The target is the DUF6894 domain-containing protein from Microvirga.

Target sequence: MPRYFFNIRDGHDLDEDEEGIELPDLEAARAEALATVEELRDELADAGNIELEITDETGRRLLTVPFFRGGQGGRRR

Starting minibinder sequence: SRRRIREAIARIAELKGELPEAKKRLAEALRELRRVQAEHAADPGNRAIDRELSKAYVKFIREHLHWRAVTYNLAMTQLELERLLAQNQ

Predicted structure:
Amino acid sequence: MPRYFFNIRDGHDLDEDEEGIELPDLEAARAEALATVEELRDELADAGNIELEITDETGRRLLTVPFFRGGQGGRRR
Amino acid sequence: SRRRIREAIARIAELKGELPEAKKRLAEALRELRRVQAEHAADPGNRAIDRELSKAYVKFIREHLHWRAVTYNLAMTQLELERLLAQNQ
């Protein structure tokens, strides 16, 4: 099972994930990252500009997930 | 097959064993985040506390991701076991 690394960027600072997480594929890694962002929206409202950078075992950047999106998502229902 | 069924059962047991530790790590990370948030509110603009808060957010996000991954893998393996058992009827 592939291992994905969830590096976290907070402005200039990059905190590298040294442990990684086993997931079946990149779509699962992306889906879990997006679900984490959604579930933590209220907890992290004051956290500023945080991004998740997903890499593989070779360190190749596969995708970036921003932690906060603009607009009023979730307030309409 | 019998092999895939045995492998799914073993994987489920492994993931069930991992889940309590993931929940414990997540609860600890949230507790630490709450502690640092309170320190930040009491001393705004303190750069050392700002750095501690950033680290607490990072740890909490990772523990949440880890807990989600264990939960996801358990659910998917349980579904795979159900499929394999249905094929053997």
């Amino acid at each position: 099972m592939p291992r994905y690394f969830f590096n976290i960027r907070d402005g200039h600072d990059l905190d590298e994930d040294e442990e990684g997480i086993e997931l079946p594929d990149l779509e699962a890694a992306r889906a879990e990252a997006l679900a984490t962002v959604e579930e933590l929206r209220d907890e992290l409202a004051d956290a500023g500009n945080i991004e998740l950078e997903i890499t593989d075992e070779t360190g190749r950047r596969l995708l970036t997930v921003p932690f906060f999106r603009g607009g009023q998502g979730g307030r309409r229902r | 097959s019998r092999r895939r069924i045995r492998e799914a059962i073993a994987r489920i047991a492994e993931l069930k064993g991992e889940l309590p530790e993931a929940k414990k790590r997540l609860a600890e990370a949230l507790r630490e985040l709450r502690r640092v948030q309170a320190e930040h509110a009491a001393d705004p603009g303190n750069r050392a506390i700002d750095r501690e808060l950033s680290k607490a957010y990072v740890k909490f996000i990772r523990e949440h991701l880890h807990w989600r991954a264990v939960t996801y893998n358990l659910a998917m393996t349980q579904l795979e076991l159900e499929r394999l058992l249905a094929q053997n009827q």

Every structure and binding outcome described here is predicted by computation, not measured.

## Step 1: R62H

R62H, in the binder's second helix, ranks about level with the starting design, which remains the template. Arg62 forms salt bridges with target Asp15 and Asp17 and hydrogen bonds to the Phe6 and Asp15 backbone. Histidine keeps only the Phe6 bond and the packing against Ile8 and Asp17, which apparently suffices.

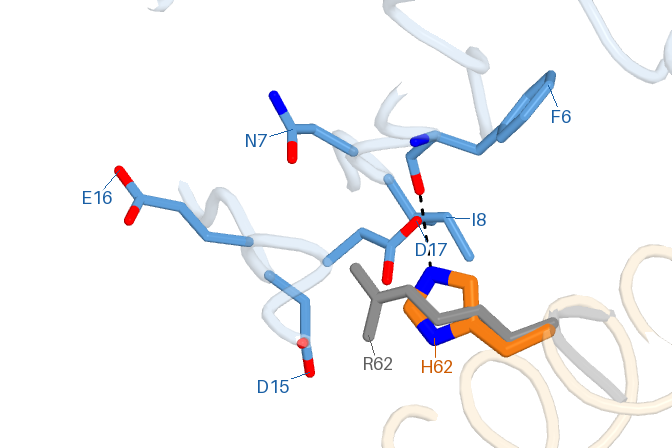
R62H, with the old side chain in gray, the new in orange and target residues, including Phe6, Asp15 and Asp17, in blue. The close-ups each come from a single predicted structure, whose polar contacts are dashed; the text follows the consensus of the predictions, so the two can differ.

## Step 2: W67R

With W67R in helix 2, computed binding goes up, and this variant becomes the template. Both side chains only graze target Glu39, so direct contacts do not explain the gain. A positive charge may suit the acidic surroundings.

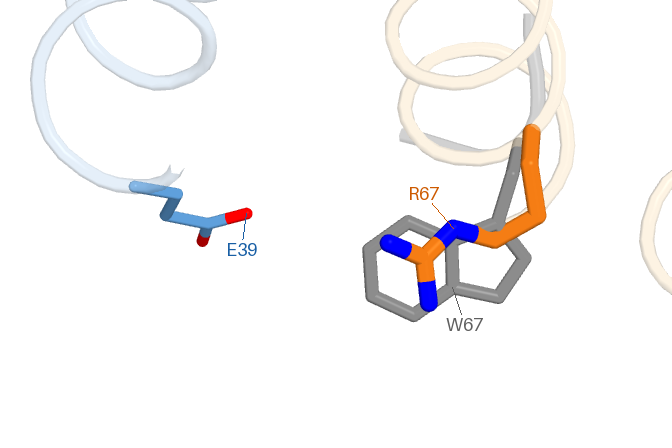
W67R beside target Glu39.

## Step 3: R68N

R68N in helix 2 leaves the ranking essentially unchanged and is not kept. Arg68 pairs with target Glu32 and Glu39 and lies against Ala35 and Thr36, whereas the shorter asparagine hardly reaches that helix. New packing elsewhere, including binder Tyr57 against target Ile50, may compensate.

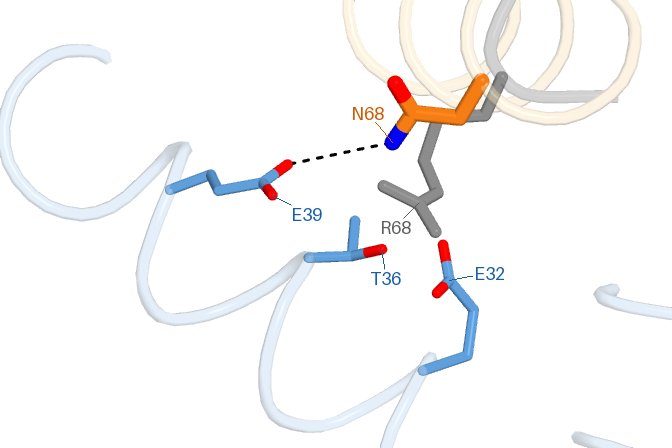
R68N near target Glu32, Thr36 and Glu39, with the old binder superimposed on the new pose.

## Step 4: R68E

R68E ranks lower than the template. The salt bridges to target Glu32 and Glu39 give way to a negative charge close to both. Since neutral asparagine is tolerated, repulsion is a likelier cause than the missing bridges.

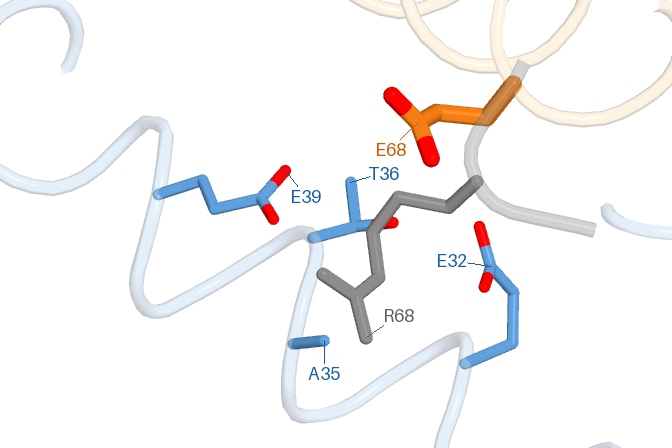
R68E with target Glu32, Ala35, Thr36 and Glu39.

## Step 5: L65V

Computed binding holds steady with L65V in helix 2, and the template stays. Leu65 rests against target Phe6, Ile21 and Thr36. The smaller valine gives up Ile21, a contact that seems dispensable.

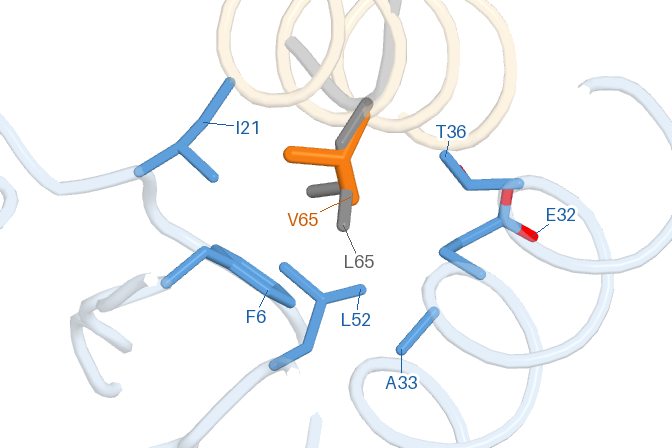
L65V among target Phe6, Ile21 and Thr36.

## Step 6: H66K

H66K, also in helix 2, makes little difference to the ranking and is set aside. His66 only brushes target Glu19 and Ile21, and lysine finds no lasting partner, suggesting a peripheral position.

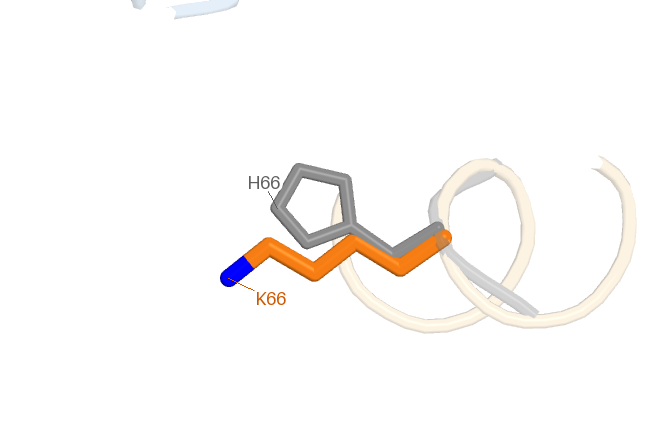
H66K, with the old binder superimposed on the new pose and no target residue near enough to draw.

## Step 7: L65F

L65F ranks alongside the template, which retains leucine. The ring keeps the contacts with target Phe6 and Ile21 and trades Thr36 for Glu32 and Ala33. This site appears to accept nonpolar side chains of several sizes.

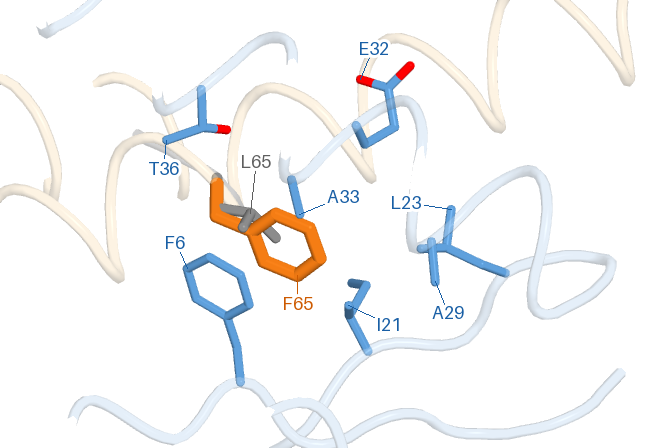
L65F with target Phe6, Ile21, Glu32 and Ala33.

## Step 8: L65Y

Computed binding goes down with L65Y. Tyrosine keeps target Phe6 and Thr36, exchanges Ile21 for Leu52 and hydrogen bonds to Thr36. Elsewhere, some contacts form, but binder Arg25, Ile61 and His64 lose their links to target Glu19, Ile50 and Glu39, respectively. Because phenylalanine is tolerated, the added hydroxyl probably fits this largely nonpolar site poorly.

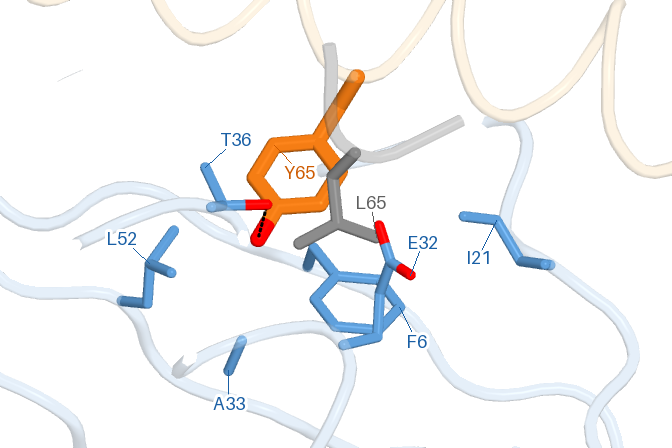
L65Y with target Phe6, Thr36 and Leu52.

## Step 9: S54Y

The helix 2 replacement S54Y ranks about the same and is not carried forward. Serine's hydrogen bond to target Asp10 is replaced by packing against that residue and a bond to the Ile8 backbone, apparently an even trade.

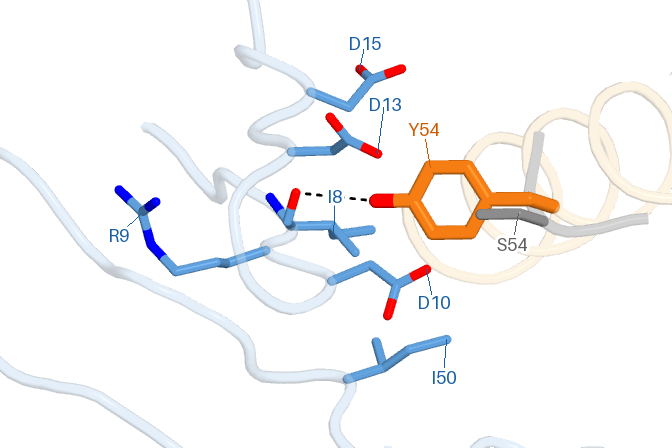
S54Y near target Ile8 and Asp10.

## Step 10: H64L

H64L, in helix 2, ranks lower. His64 sits against target Thr36 and Leu40 and hydrogen bonds to Glu39. Leucine touches all three but cannot form that bond, and nonpolar bulk beside a carboxylate may be unfavorable.

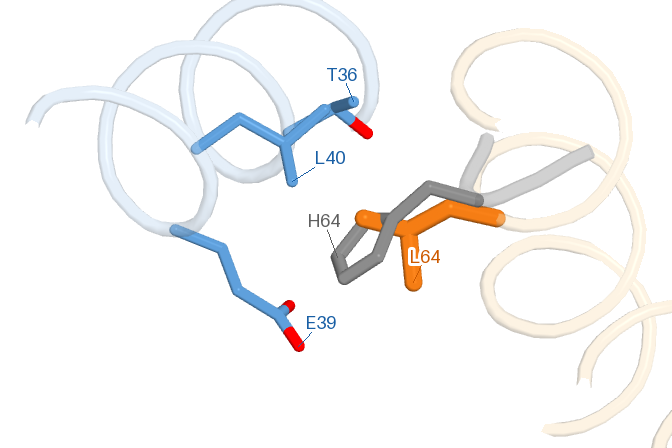
H64L facing target Thr36, Glu39 and Leu40.

## Step 11: H64M

With H64M, computed binding again goes down. Methionine likewise contacts target Thr36, Glu39 and Leu40 without histidine's hydrogen bond. Its flexibility does not appear to relieve the cost of a large nonpolar group here.

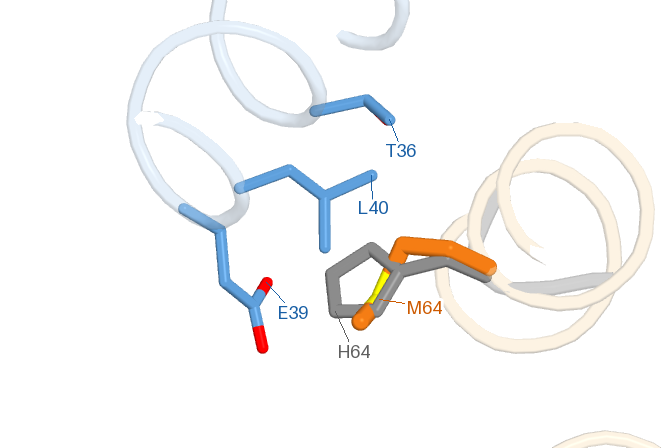
H64M facing target Thr36, Glu39 and Leu40.

## Step 12: H64A

H64A ranks higher, making W67R+H64A the template. Alanine touches only target Leu40, so histidine's bond to Glu39 is not required. Binder Tyr57, Phe60 and Leu65 gain packing against target Ile50, Leu44 and Ile8, respectively, although other contacts lapse, including the salt bridge from binder Arg25 to target Glu19. A small side chain may let the helix settle more favorably, without pressing nonpolar atoms against Glu39 as leucine and methionine do.

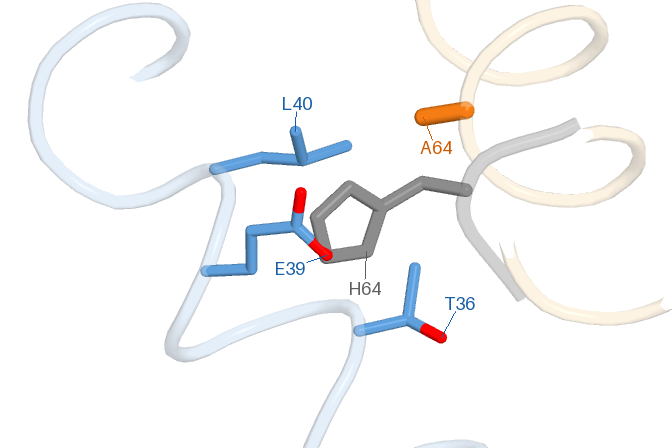
H64A facing target Thr36, Glu39 and Leu40.

## Step 13: F60N

F60N in helix 2 leaves computed binding about where it is, and the template is unchanged. Phe60 covers target Leu40, Glu43 and Leu44, while asparagine scarcely meets the two leucines. Binder Ile61 picks up contact with Leu40, which may offset the loss of the ring.

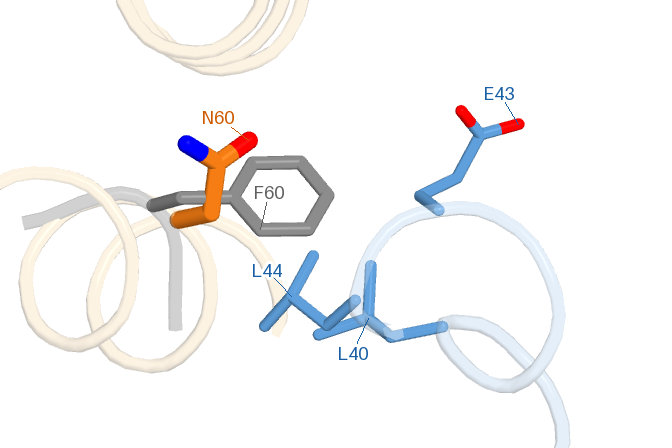
F60N with target Leu40, Glu43 and Leu44.

## Step 14: R34Q

R34Q, in helix 1, ranks on a par with the template and is not adopted. Arg34 has only a glancing contact with target Glu43 in this template, and glutamine has no stable one, so there seems little to lose.

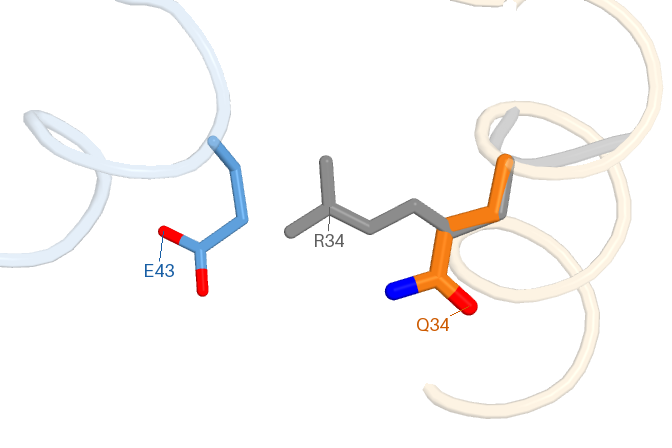
R34Q near target Glu43.

## Step 15: Y57E

Computed binding goes up with Y57E in helix 2, and the template becomes Y57E+H64A+W67R. Glutamate preserves tyrosine's packing against target Leu44, Ala47 and Ile50 and adds salt bridges to Arg75 and Arg77 near the target's C terminus. These charge pairs probably account for the gain. Meanwhile, binder Ile61 gains contact with target Leu40, and binder Ser54 loses its bond to target Asp10.

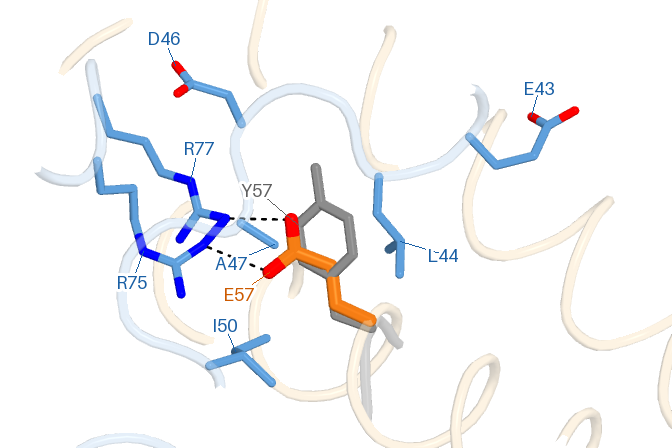
Y57E with target Leu44, Ala47, Ile50, Arg75 and Arg77.

## Step 16: I61F

The helix 2 replacement I61F ranks lower. Ile61 fits a hydrophobic cluster of target Ile8, Leu40, Leu44, Ile50 and Phe67. Phenylalanine leaves Ile8 and Ile50 for Thr36, Val37 and Leu52, and neighboring binder Arg62 loses its salt bridge to target Asp17. The ring may be too bulky to preserve the fit, despite new salt bridges elsewhere.

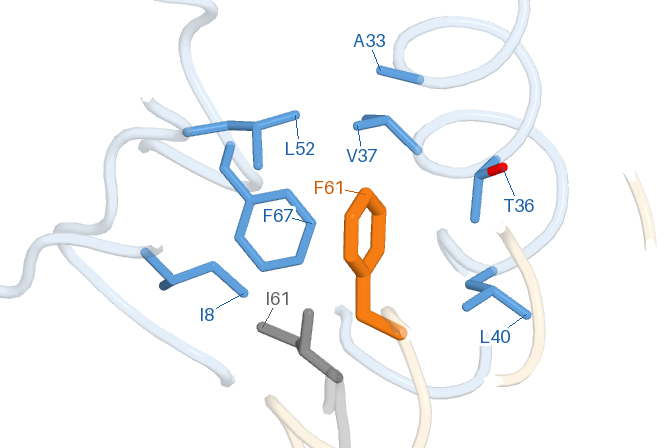
I61F among target Ile8, Val37, Leu40, Leu52 and Phe67.

## Step 17: K59H

K59H has no clear effect on the ranking, so lysine stays. Neither side chain at this helix 2 position makes a persistent contact with the target, which likely explains the indifference.

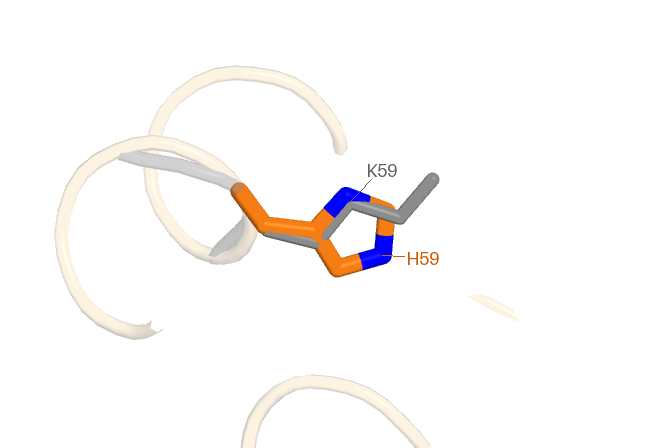
K59H, with no target residue near enough to draw.

## Step 18: R62M

With R62M, computed binding goes down sharply. Methionine lies against target Ile8, Asp15 and Asp17 but forms neither arginine's salt bridges nor its backbone hydrogen bonds. Histidine, tolerated on the starting template, also lacks the bridges yet keeps the bond to target Phe6. The comparison suggests that this acidic site needs a hydrogen bond donor more than a full charge.

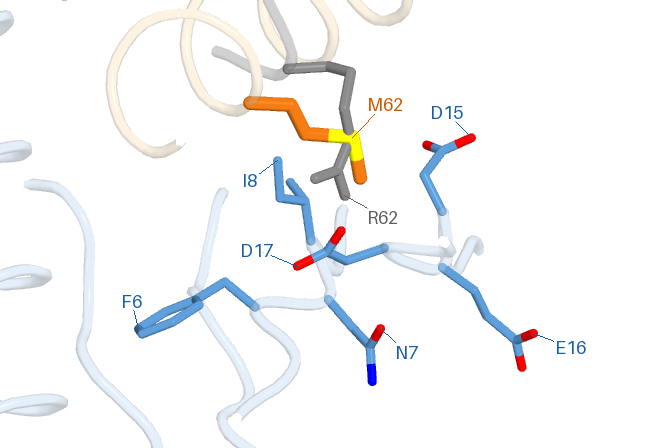
R62M with target Phe6, Ile8, Asp15 and Asp17.

## Final design

The best design overall is Y57E+H64A+W67R, which ranks far higher than the start and has a confidently predicted interface. In its final model, binder Arg67 forms a salt bridge with target Glu39, supporting an electrostatic reading of step 2.

Final sequence: SRRRIREAIARIAELKGELPEAKKRLAEALRELRRVQAEHAADPGNRAIDRELSKAEVKFIREALHRRAVTYNLAMTQLELERLLAQNQ

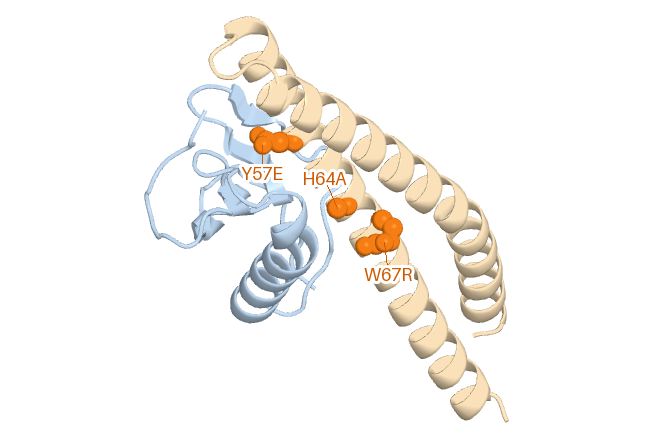
The final complex, with the target in pale blue, the binder in pale orange and the side chains of Y57E+H64A+W67R as orange spheres.

## What the target wants

The predictions favor an interface carried by helix 2, with a hydrophobic center and complementary charges around it. At the center, binder position 61 prefers isoleucine to the larger phenylalanine, and position 65 accepts leucine, valine or phenylalanine but not tyrosine. Position 64 does best with alanine and poorly with larger nonpolar side chains.

Around that center, the predictions favor a donor at binder position 62 that reaches the target's Phe6 backbone, glutamate at 57 facing target Arg75 and Arg77, and arginine at 67 near target Glu39. Binder positions 34, 54, 59, 60 and 66 each tolerate the one replacement tried. Beside the target's acidic residues, the choices to avoid are a negative charge at 68 and, above all, a nonpolar side chain at 62.